Reshaping a nanobody against a bacterial response regulator

A phenylalanine on a strand of the target offers a binder both an aromatic ring to rest against and a backbone open to hydrogen bonding. Helices bearing hydrophobic and charged side chains flank it. The target is a two-component system response regulator from the bacterial candidate phyla, possibly a single domain of it, and the binder is a 122-residue nanobody.

Target sequence: MLEVLVVDDEKDICWALQIGLKDEGVHITHVYRGEDAMRQVQGRRFDAAIIDVKLPGMSGIEVSHVIRRLVPRLPILMISGYHYEEDQPIVEGIRRGDFQGFISKPFELHHVTTLLKRAIREGV

Starting nanobody: QVQLVESGGGLVQAGGSLRLSCAASGRTLDDYLVGWFRQAPGKERDIVAAIQVLVGSTYYADSVKGRFTISRDNAKNTVYLQMNSLKPEDTAVYYCNATETFKRGGERSESWGQGTQVTVSS

Predicted complex (target, then binder):
């Protein structure tokens, strides 16, 4: 059973991920804010994290930066819309190694599972 | 290591189109983020567009949204940049970059192509 942290303030996205990943042997812990995500990764181990770029307060890119320092080998995927100019460049985040992939909304669950499994298998 | 060869640059009139190709050899691009960057004389190298090859997620800089399209052909291990409605300010050397998105055997690798000149005349 893989343990995945999902950081997204949209309940429908988290519910869709829970339903879609159920048969893939994934258990989801969901939080709405970056601060809560930081507490979670310090309190227990996860196999990966999925972080929405757009969050209340801190951006998901900033959250990925902090979590990378806290858990250097945690695979991270970013999910959000195309509004790149509002946040740190996704390209730079991947090149720095803060996160290992990105998926734009709307997304296919197959793309999420494909990237998630690859990131966990290959590591950071 | 993946090796990258760009092609498709040239001289075109404003309003015209070009298609750049970034052909990869040595390794499949499946585990790479492939990006097009450009550098005009006296300026820094700026990101233009990128694609996460495994699933096809794309990114575009604001200055090219709606005019440029990045795409992939997995059978040819090649990434394309279709450039439409070209403007003189698009004049630059265009570089292809491939960055490993997953660690493999230690350090993540990054490869650049040699660059291809695009010149847009007014």
């Amino acid at each position: 059973m893989l343990e995945v942290l999902v950081v997204d303030d949209e309940k429908d996205i988290c519910w869709a991920l829970q339903i879609g990943l159920k048969d893939e042997g994934v258990h989801i812990t969901h939080v709405y804010r970056g601060e809560d995500a930081m507490r979670q990764v310090q309190g227990r181990r996860f196999d990966a994290a999925i972080i929405d770029v757009k969050l209340p307060g801190m951006s998901g890119i900033e959250v990925s930066h902090v979590i990378r320092r806290l858990v250097p080998r945690l695979p991270i995927l970013m999910i959000s819309g195309y509004h790149y100019e509002e946040d740190q460049p996704i390209v730079e985040g991947i090149r720095r190694g803060d996160f290992q992939g990105f998926i734009s909304k709307p997304f296919e669950l197959h793309h999420v599972t494909t990237l998630l499994k690859r990131a966990i298998r290959e590591g950071v | 290591q993946v090796q990258l060869v760009e092609s498709g640059g040239g001289l075109v009139q404003a309003g015209g189109s070009l298609r750049l190709s970034c052909a990869a050899s040595g390794r499949t691009l499946d585990d790479y983020l492939v990006g097009w960057f450009r550098q005009a004389p006296g300026k820094e190298r700026d990101i233009v567009a990128a694609i996460q090859v495994l699933v096809g997620s794309t990114y575009y800089a604001d200055s090219v949204k709606g005019r440029f399209t990045i795409s992939r052909d997995n059978a040819k291990n090649t990434v394309y940049l279709q450039m439409n409605s070209l403007k003189p300010e698009d004049t630059a050397v265009y570089y292809c970059n491939a960055t490993e998105t997953f660690k493999r055997g230690g350090e993540r690798s990054e490869s650049w192509g040699q660059g291809t000149q695009v010149t847009v005349s007014s």

All structures and binding effects described here come from computation rather than measurement. Residues are numbered sequentially along each chain, without an antibody numbering scheme. Each step alters the current lead, initially the starting nanobody, and is carried forward only if it improves on it. Replacements are always in the binder, and the residues they touch are the target's. Both chains have an F102.

The first step is F102→Y in CDR3, where the binder's ring lies against target Q100, R118, A119 and E122. Once it is introduced, the predicted interaction persists essentially unaltered. Tyrosine keeps the same partners, suggesting that the ring does the work and the hydroxyl adds little.

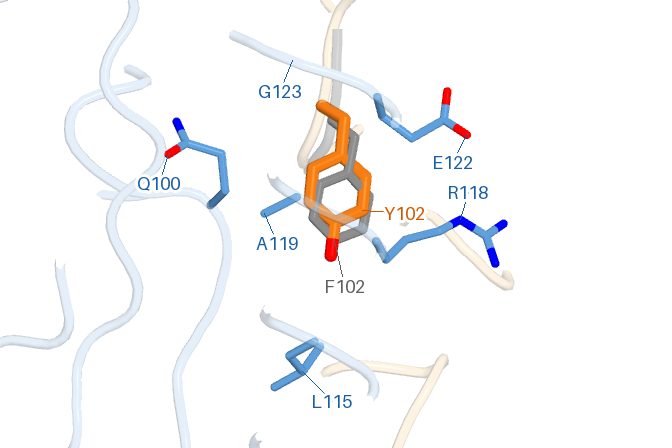
F102→Y, with the old side chain gray, the new one orange, and target residues, including Q100, R118, A119 and E122, blue. In every panel, a dashed line is a polar contact in that particular model; the description keeps to bonds found in a majority of the models.

D31→W replaces a CDR1 aspartate that forms a salt bridge with target R118, close to the like-charged E122. The model says this weakens the interface. The variant cannot be placed reliably, but losing the charge pair is a plausible cause.

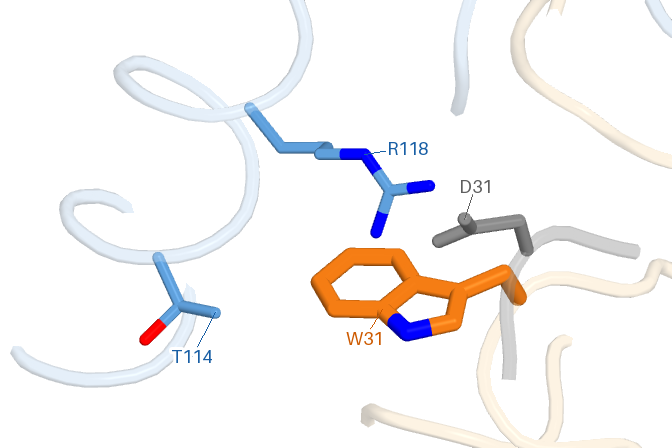
D31→W beside target T114 and R118.

K103→R alters a CDR3 lysine that only grazes target E122, G123 and V124. With arginine, the binder may well bind much as before. The new side chain rests on V124, apparently too peripheral a contact to matter.

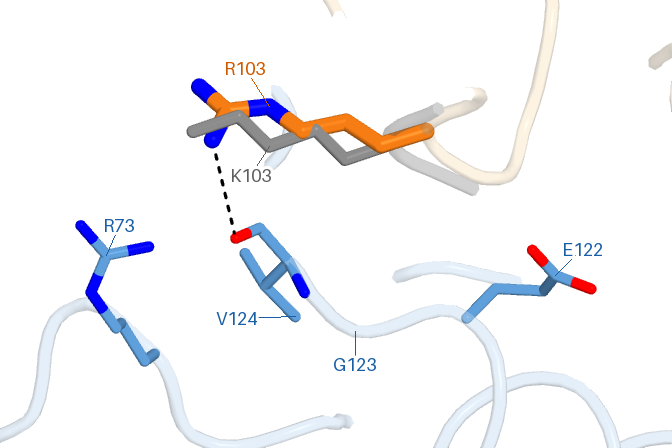
K103→R near target E122, G123 and V124.

L54→I and V55→K come together in CDR2, where the leucine lies on target T114 and R118 and the valine on H111, T114 and L115. The variant should bind far less tightly than the current lead. No dependable pose emerges. Burying a lysine charge against L115 would be costly, although either replacement could contribute.

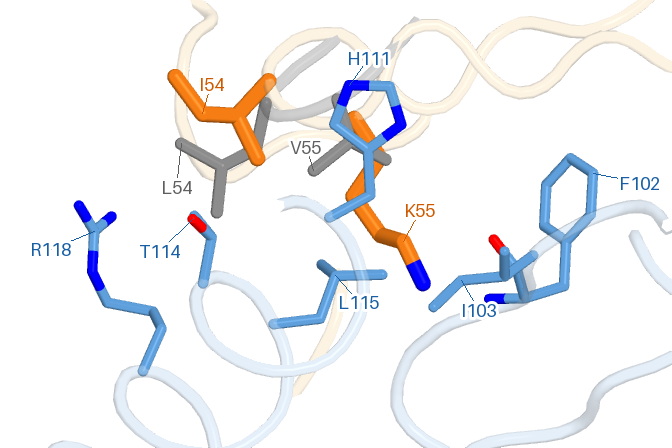
L54→I and V55→K laid onto the earlier design's pose, with target H111, T114, L115 and R118.

Next, S57→N accompanies Y59→G in CDR2. The serine touches target F102 and hydrogen-bonds to its backbone, while the tyrosine covers target Y84 and V91. Once both are introduced, the predicted interaction weakens sharply, and the binding geometry becomes uncertain. Glycine may leave hydrophobic surface uncovered, but its effect cannot be separated from the asparagine's.

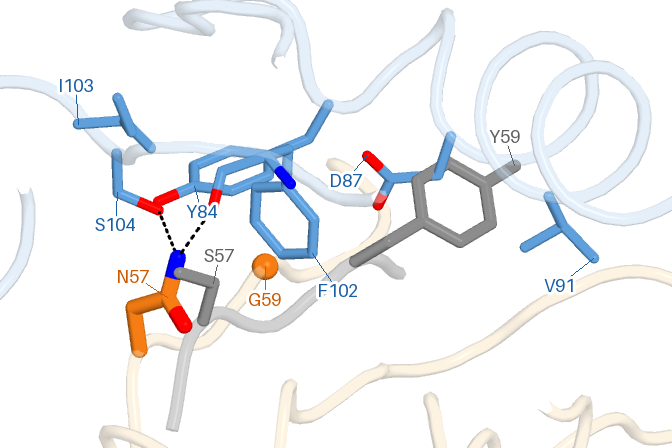
S57→N and Y59→G, with target Y84, V91 and F102.

D31→T is paired with R108→I, replacing the salt-bridge partner of target R118 and a CDR3 arginine that brushes target I94 through G97. The model says the interface weakens. Threonine hardly reaches R118, and isoleucine only skims I94 and R95. Elsewhere, binder Q52 loses its hydrogen bond to the target F102 backbone, Y59 shifts from target V91 to I90, and K65 meets target Y82. The lost polar bonds may outweigh the new packing.

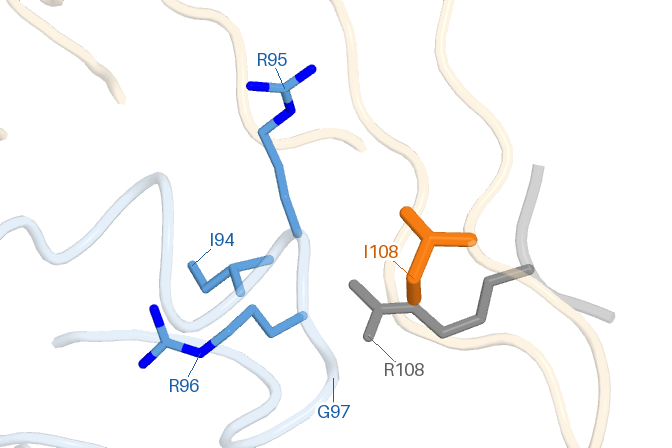
R108→I near target I94, R95, R96 and G97.

V55→Y alone replaces the valine seated on target H111, T114 and L115. With tyrosine, the binder may well bind much less avidly. Its placement is unresolved, though a large ring plausibly overfills a space suited to valine.

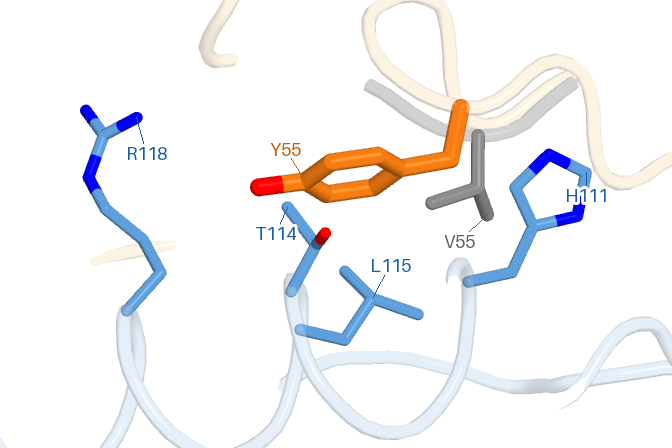
V55→Y among target H111, T114, L115 and R118.

T99→Q lengthens a CDR3 residue resting on target R95. This variant should bind less tightly than the current lead. Glutamine still touches R95, while target V91 exchanges binder Y59 for F37. These contacts do not clearly explain the decline.

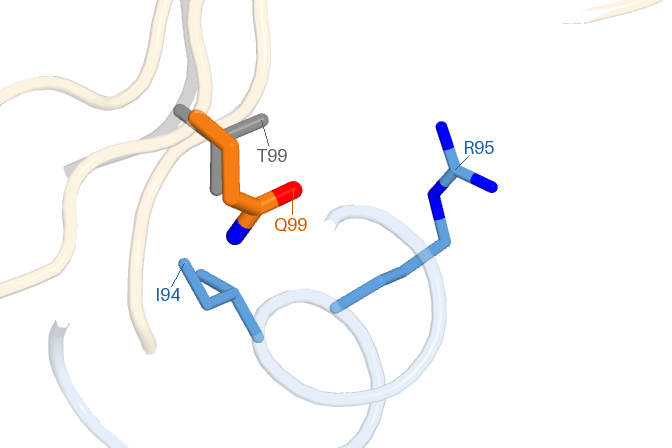
T99→Q beside target I94 and R95.

K103→F returns to the lysine lightly touching the target's last residues. Once it is introduced, the computed interaction stays about the same. Phenylalanine merely brushes target E122 and G123, so the position seems tolerant because it is scarcely engaged.

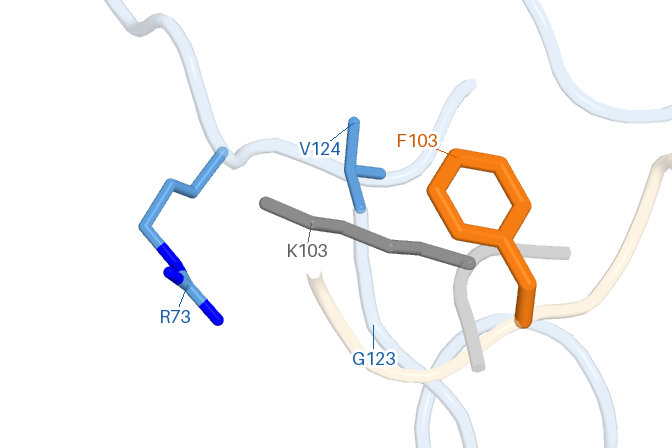
K103→F near target R73, G123 and V124.

L33→F and S57→I follow. The CDR1 leucine sits on target V91 and I94, and the serine bonds to the target F102 backbone. The model says the pair strengthens the interface, and the variant becomes the current lead. F33 keeps the leucine's partners, while I57 packs against target H111. Binder Y59 leaves target V91 and takes over the hydrogen bond to F102, R108 gains one to the target R96 backbone, and T101 leaves target I94. New packing with a backbone bond preserved may explain the gain, though this step cannot apportion credit.

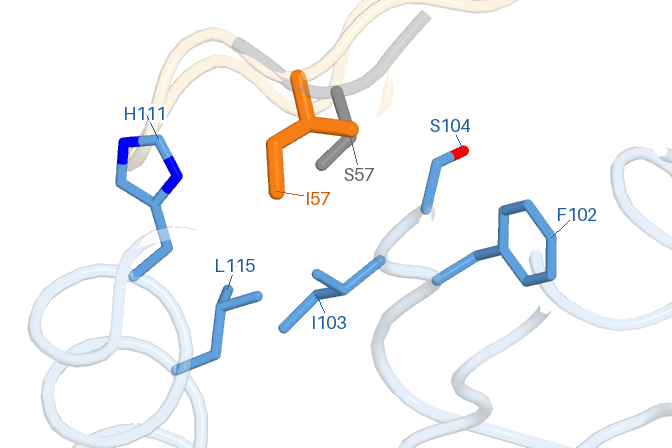
S57→I with target F102, H111 and L115.

V55→S replaces a valine that still touches target H111, T114 and L115, and now also bonds to H111 through its backbone. With serine, the binder may well bind far less avidly. The model settles on no trustworthy arrangement. Serine is probably too small and polar to cover this patch.

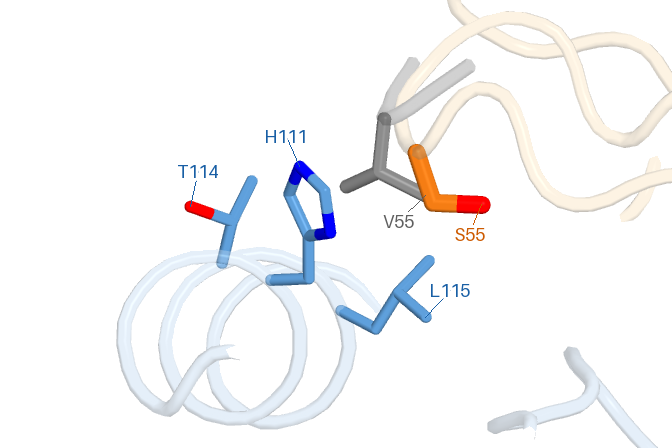
V55→S with target H111, T114 and L115.

In CDR3, F102→R and E110→L replace the ring on target Q100, R118 and E122 and the glutamate paired with target R95. The variant should bind much less tightly than the current lead. Its pose is uncertain. A positive charge beside R118 and a lost salt bridge are both plausible causes.

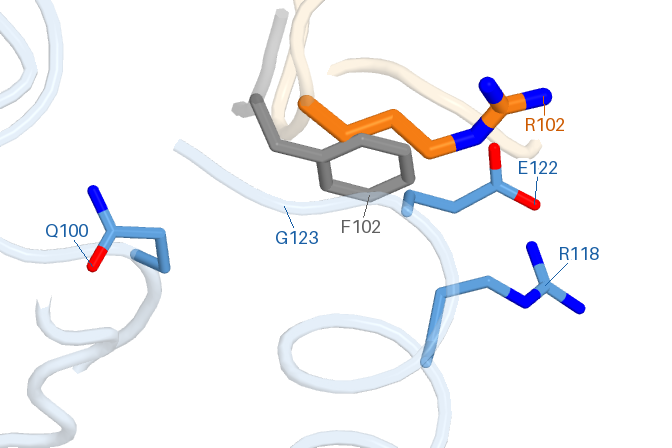
F102→R laid onto the earlier design's pose, with target Q100, R118 and E122.

Y59→L replaces the tyrosine that now touches target F102 and bonds to its backbone. Once it is introduced, the predicted interaction strengthens, making this the current lead. Leucine packs against target I90 and F102, and binder I57 also reaches F102. A closer hydrophobic fit appears to be worth more than the tyrosine's hydrogen bond.

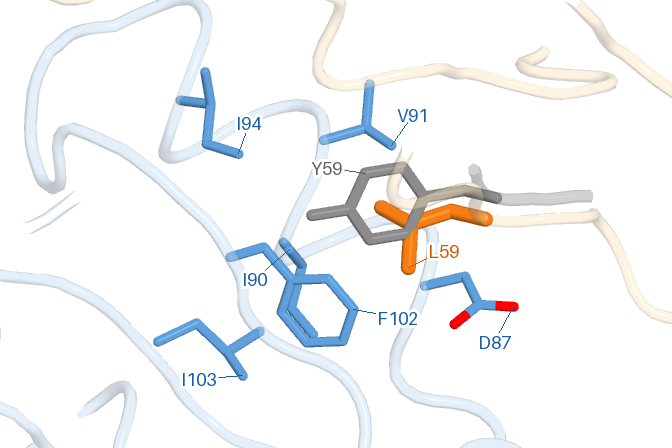
Y59→L with target I90, V91 and F102.

T101→Y and F102→N alter CDR3 neighbors that both touch target Q100, with the ring also spanning L115, R118, A119 and E122. The model says the interface weakens greatly. Y101 hardly meets Q100, N102 reaches only E122 and G123, and binder Q52 moves from target L115 to G101 and F102. Losing the ring's broad coverage is a likely cause, though the tyrosine may share the blame.

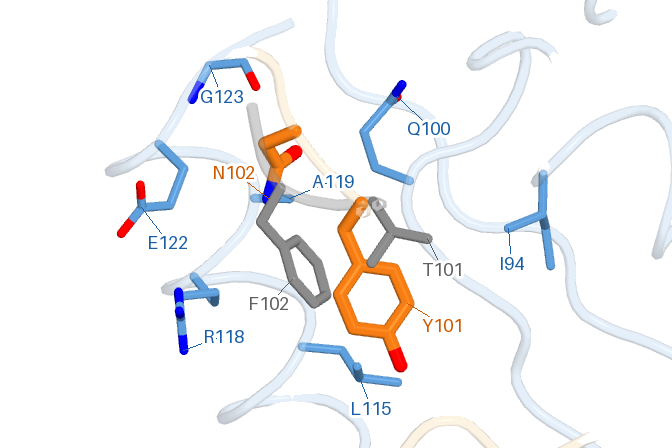
T101→Y and F102→N, with target Q100, L115, R118, A119 and E122.

V55→N revisits the valine on target H111, T114 and L115. With asparagine, the binder may well bind far less avidly. The amide only grazes target F102 and L115. Binder I57 leaves H111 and R108 loses its bond to target R96, although the Y60 backbone gains one to target D87. Together with the other replacements here, this suggests a need for both small size and nonpolar character.

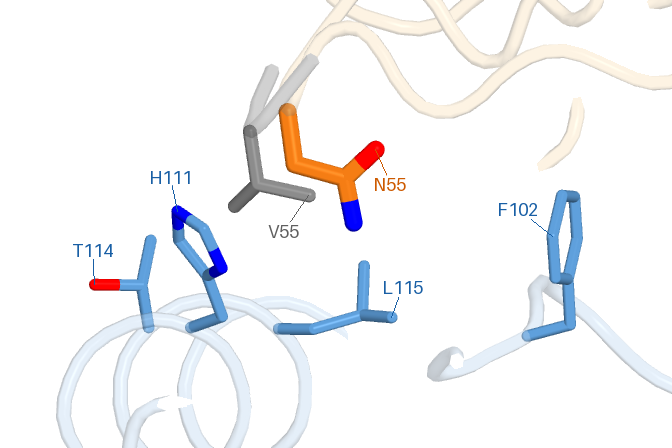
V55→N near target F102, H111, T114 and L115.

F33→L restores the original residue in place of the ring on target V91 and I94. The variant should bind more tightly than the current lead, and it takes over that role. Leucine keeps both partners, while binder Q52 gains contact with target F102 and the Y60 backbone bonds to target D87. The smaller side chain may let the surfaces settle together. By inference, the earlier paired gain owed more to S57→I.

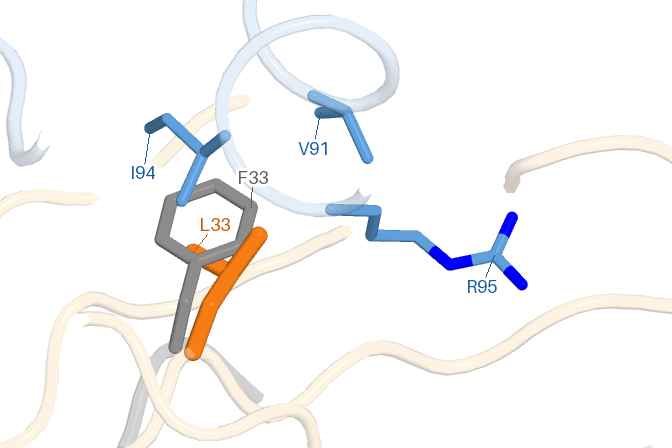
F33→L with target V91, I94 and R95.

L59→F comes with R108→E. The leucine now contacts target D87, I90, V91 and F102, and the arginine bonds to the backbone of target I94 and R95. Once both are introduced, the predicted interaction weakens severely. F59 retains the same partners and binder A50 meets V91, but E108 makes no lasting contact. Glutamate cannot donate hydrogen bonds to backbone carbonyls, a likely cost, though the larger ring may also fit poorly.

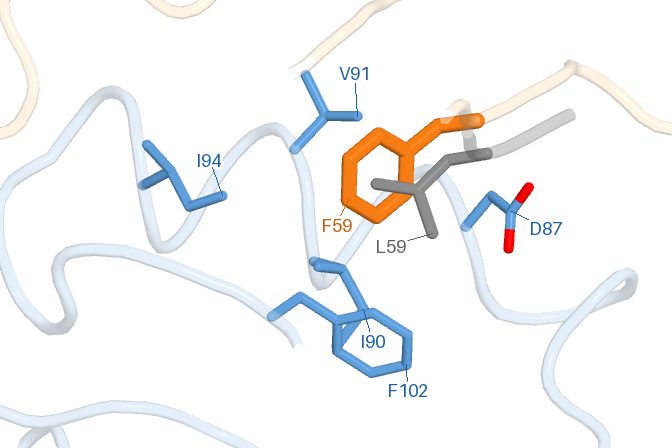
L59→F with target D87, I90, V91 and F102.

D31→K and L59→V replace the aspartate paired with target R118 and the leucine spanning target D87, I90, V91 and F102. The model says the interface weakens substantially. Lysine scarcely touches R118, which pairs with binder D30 instead, and valine loses I90 and V91. Charge repulsion and reduced packing may both contribute.

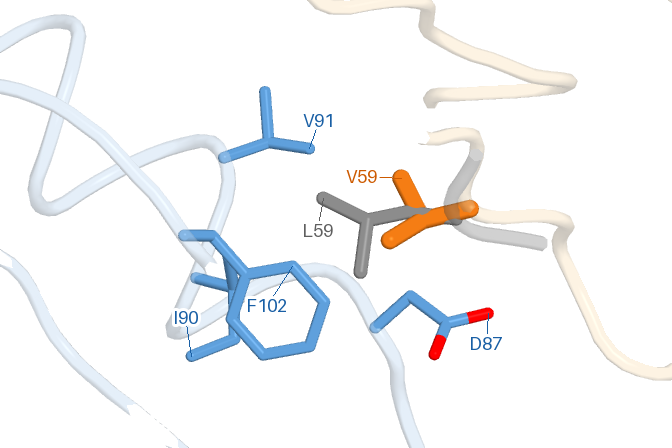
L59→V with target D87, I90, V91 and F102.

The best design overall is the lead obtained with F33→L. It differs from the start only by S57→I and Y59→L, yet is predicted to bind far better, with a confidently modelled interface.

Final nanobody: QVQLVESGGGLVQAGGSLRLSCAASGRTLDDYLVGWFRQAPGKERDIVAAIQVLVGITLYADSVKGRFTISRDNAKNTVYLQMNSLKPEDTAVYYCNATETFKRGGERSESWGQGTQVTVSS

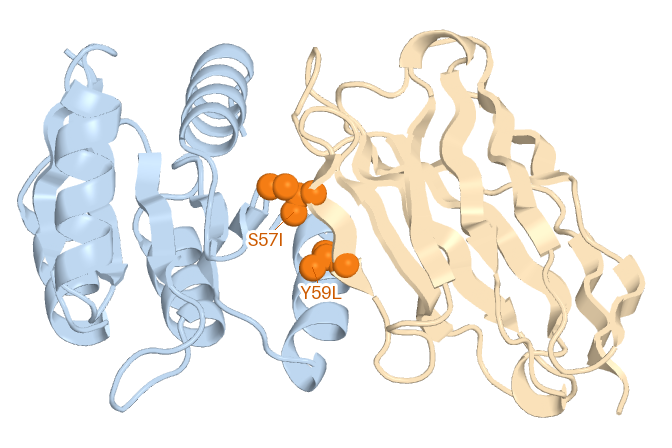
The final complex, with the target pale blue, the binder pale orange, and side chains differing from the start as orange spheres.

For this target, the predictions favor aliphatic side chains on the hydrophobic surface around its F102. In the binder, that means valine at 55 against target H111, T114 and L115, isoleucine at 57 against F102 and H111, leucine at 59 against I90, V91 and F102, and leucine at 33 against V91 and I94. Binder position 102 suits an aromatic ring, either phenylalanine or tyrosine. The favored design also keeps D31 and E110 opposite target R118 and R95, and Q52 and R108 bonded to target backbone, although the evidence for E110 and R108 comes from paired replacements and Q52 is never varied. Binder position 103 appears permissive. The predictions argue against polar or bulky residues at binder position 55, aromatic residues at 33 and 59, glutamine at 99, and loss of the negative charge at 31.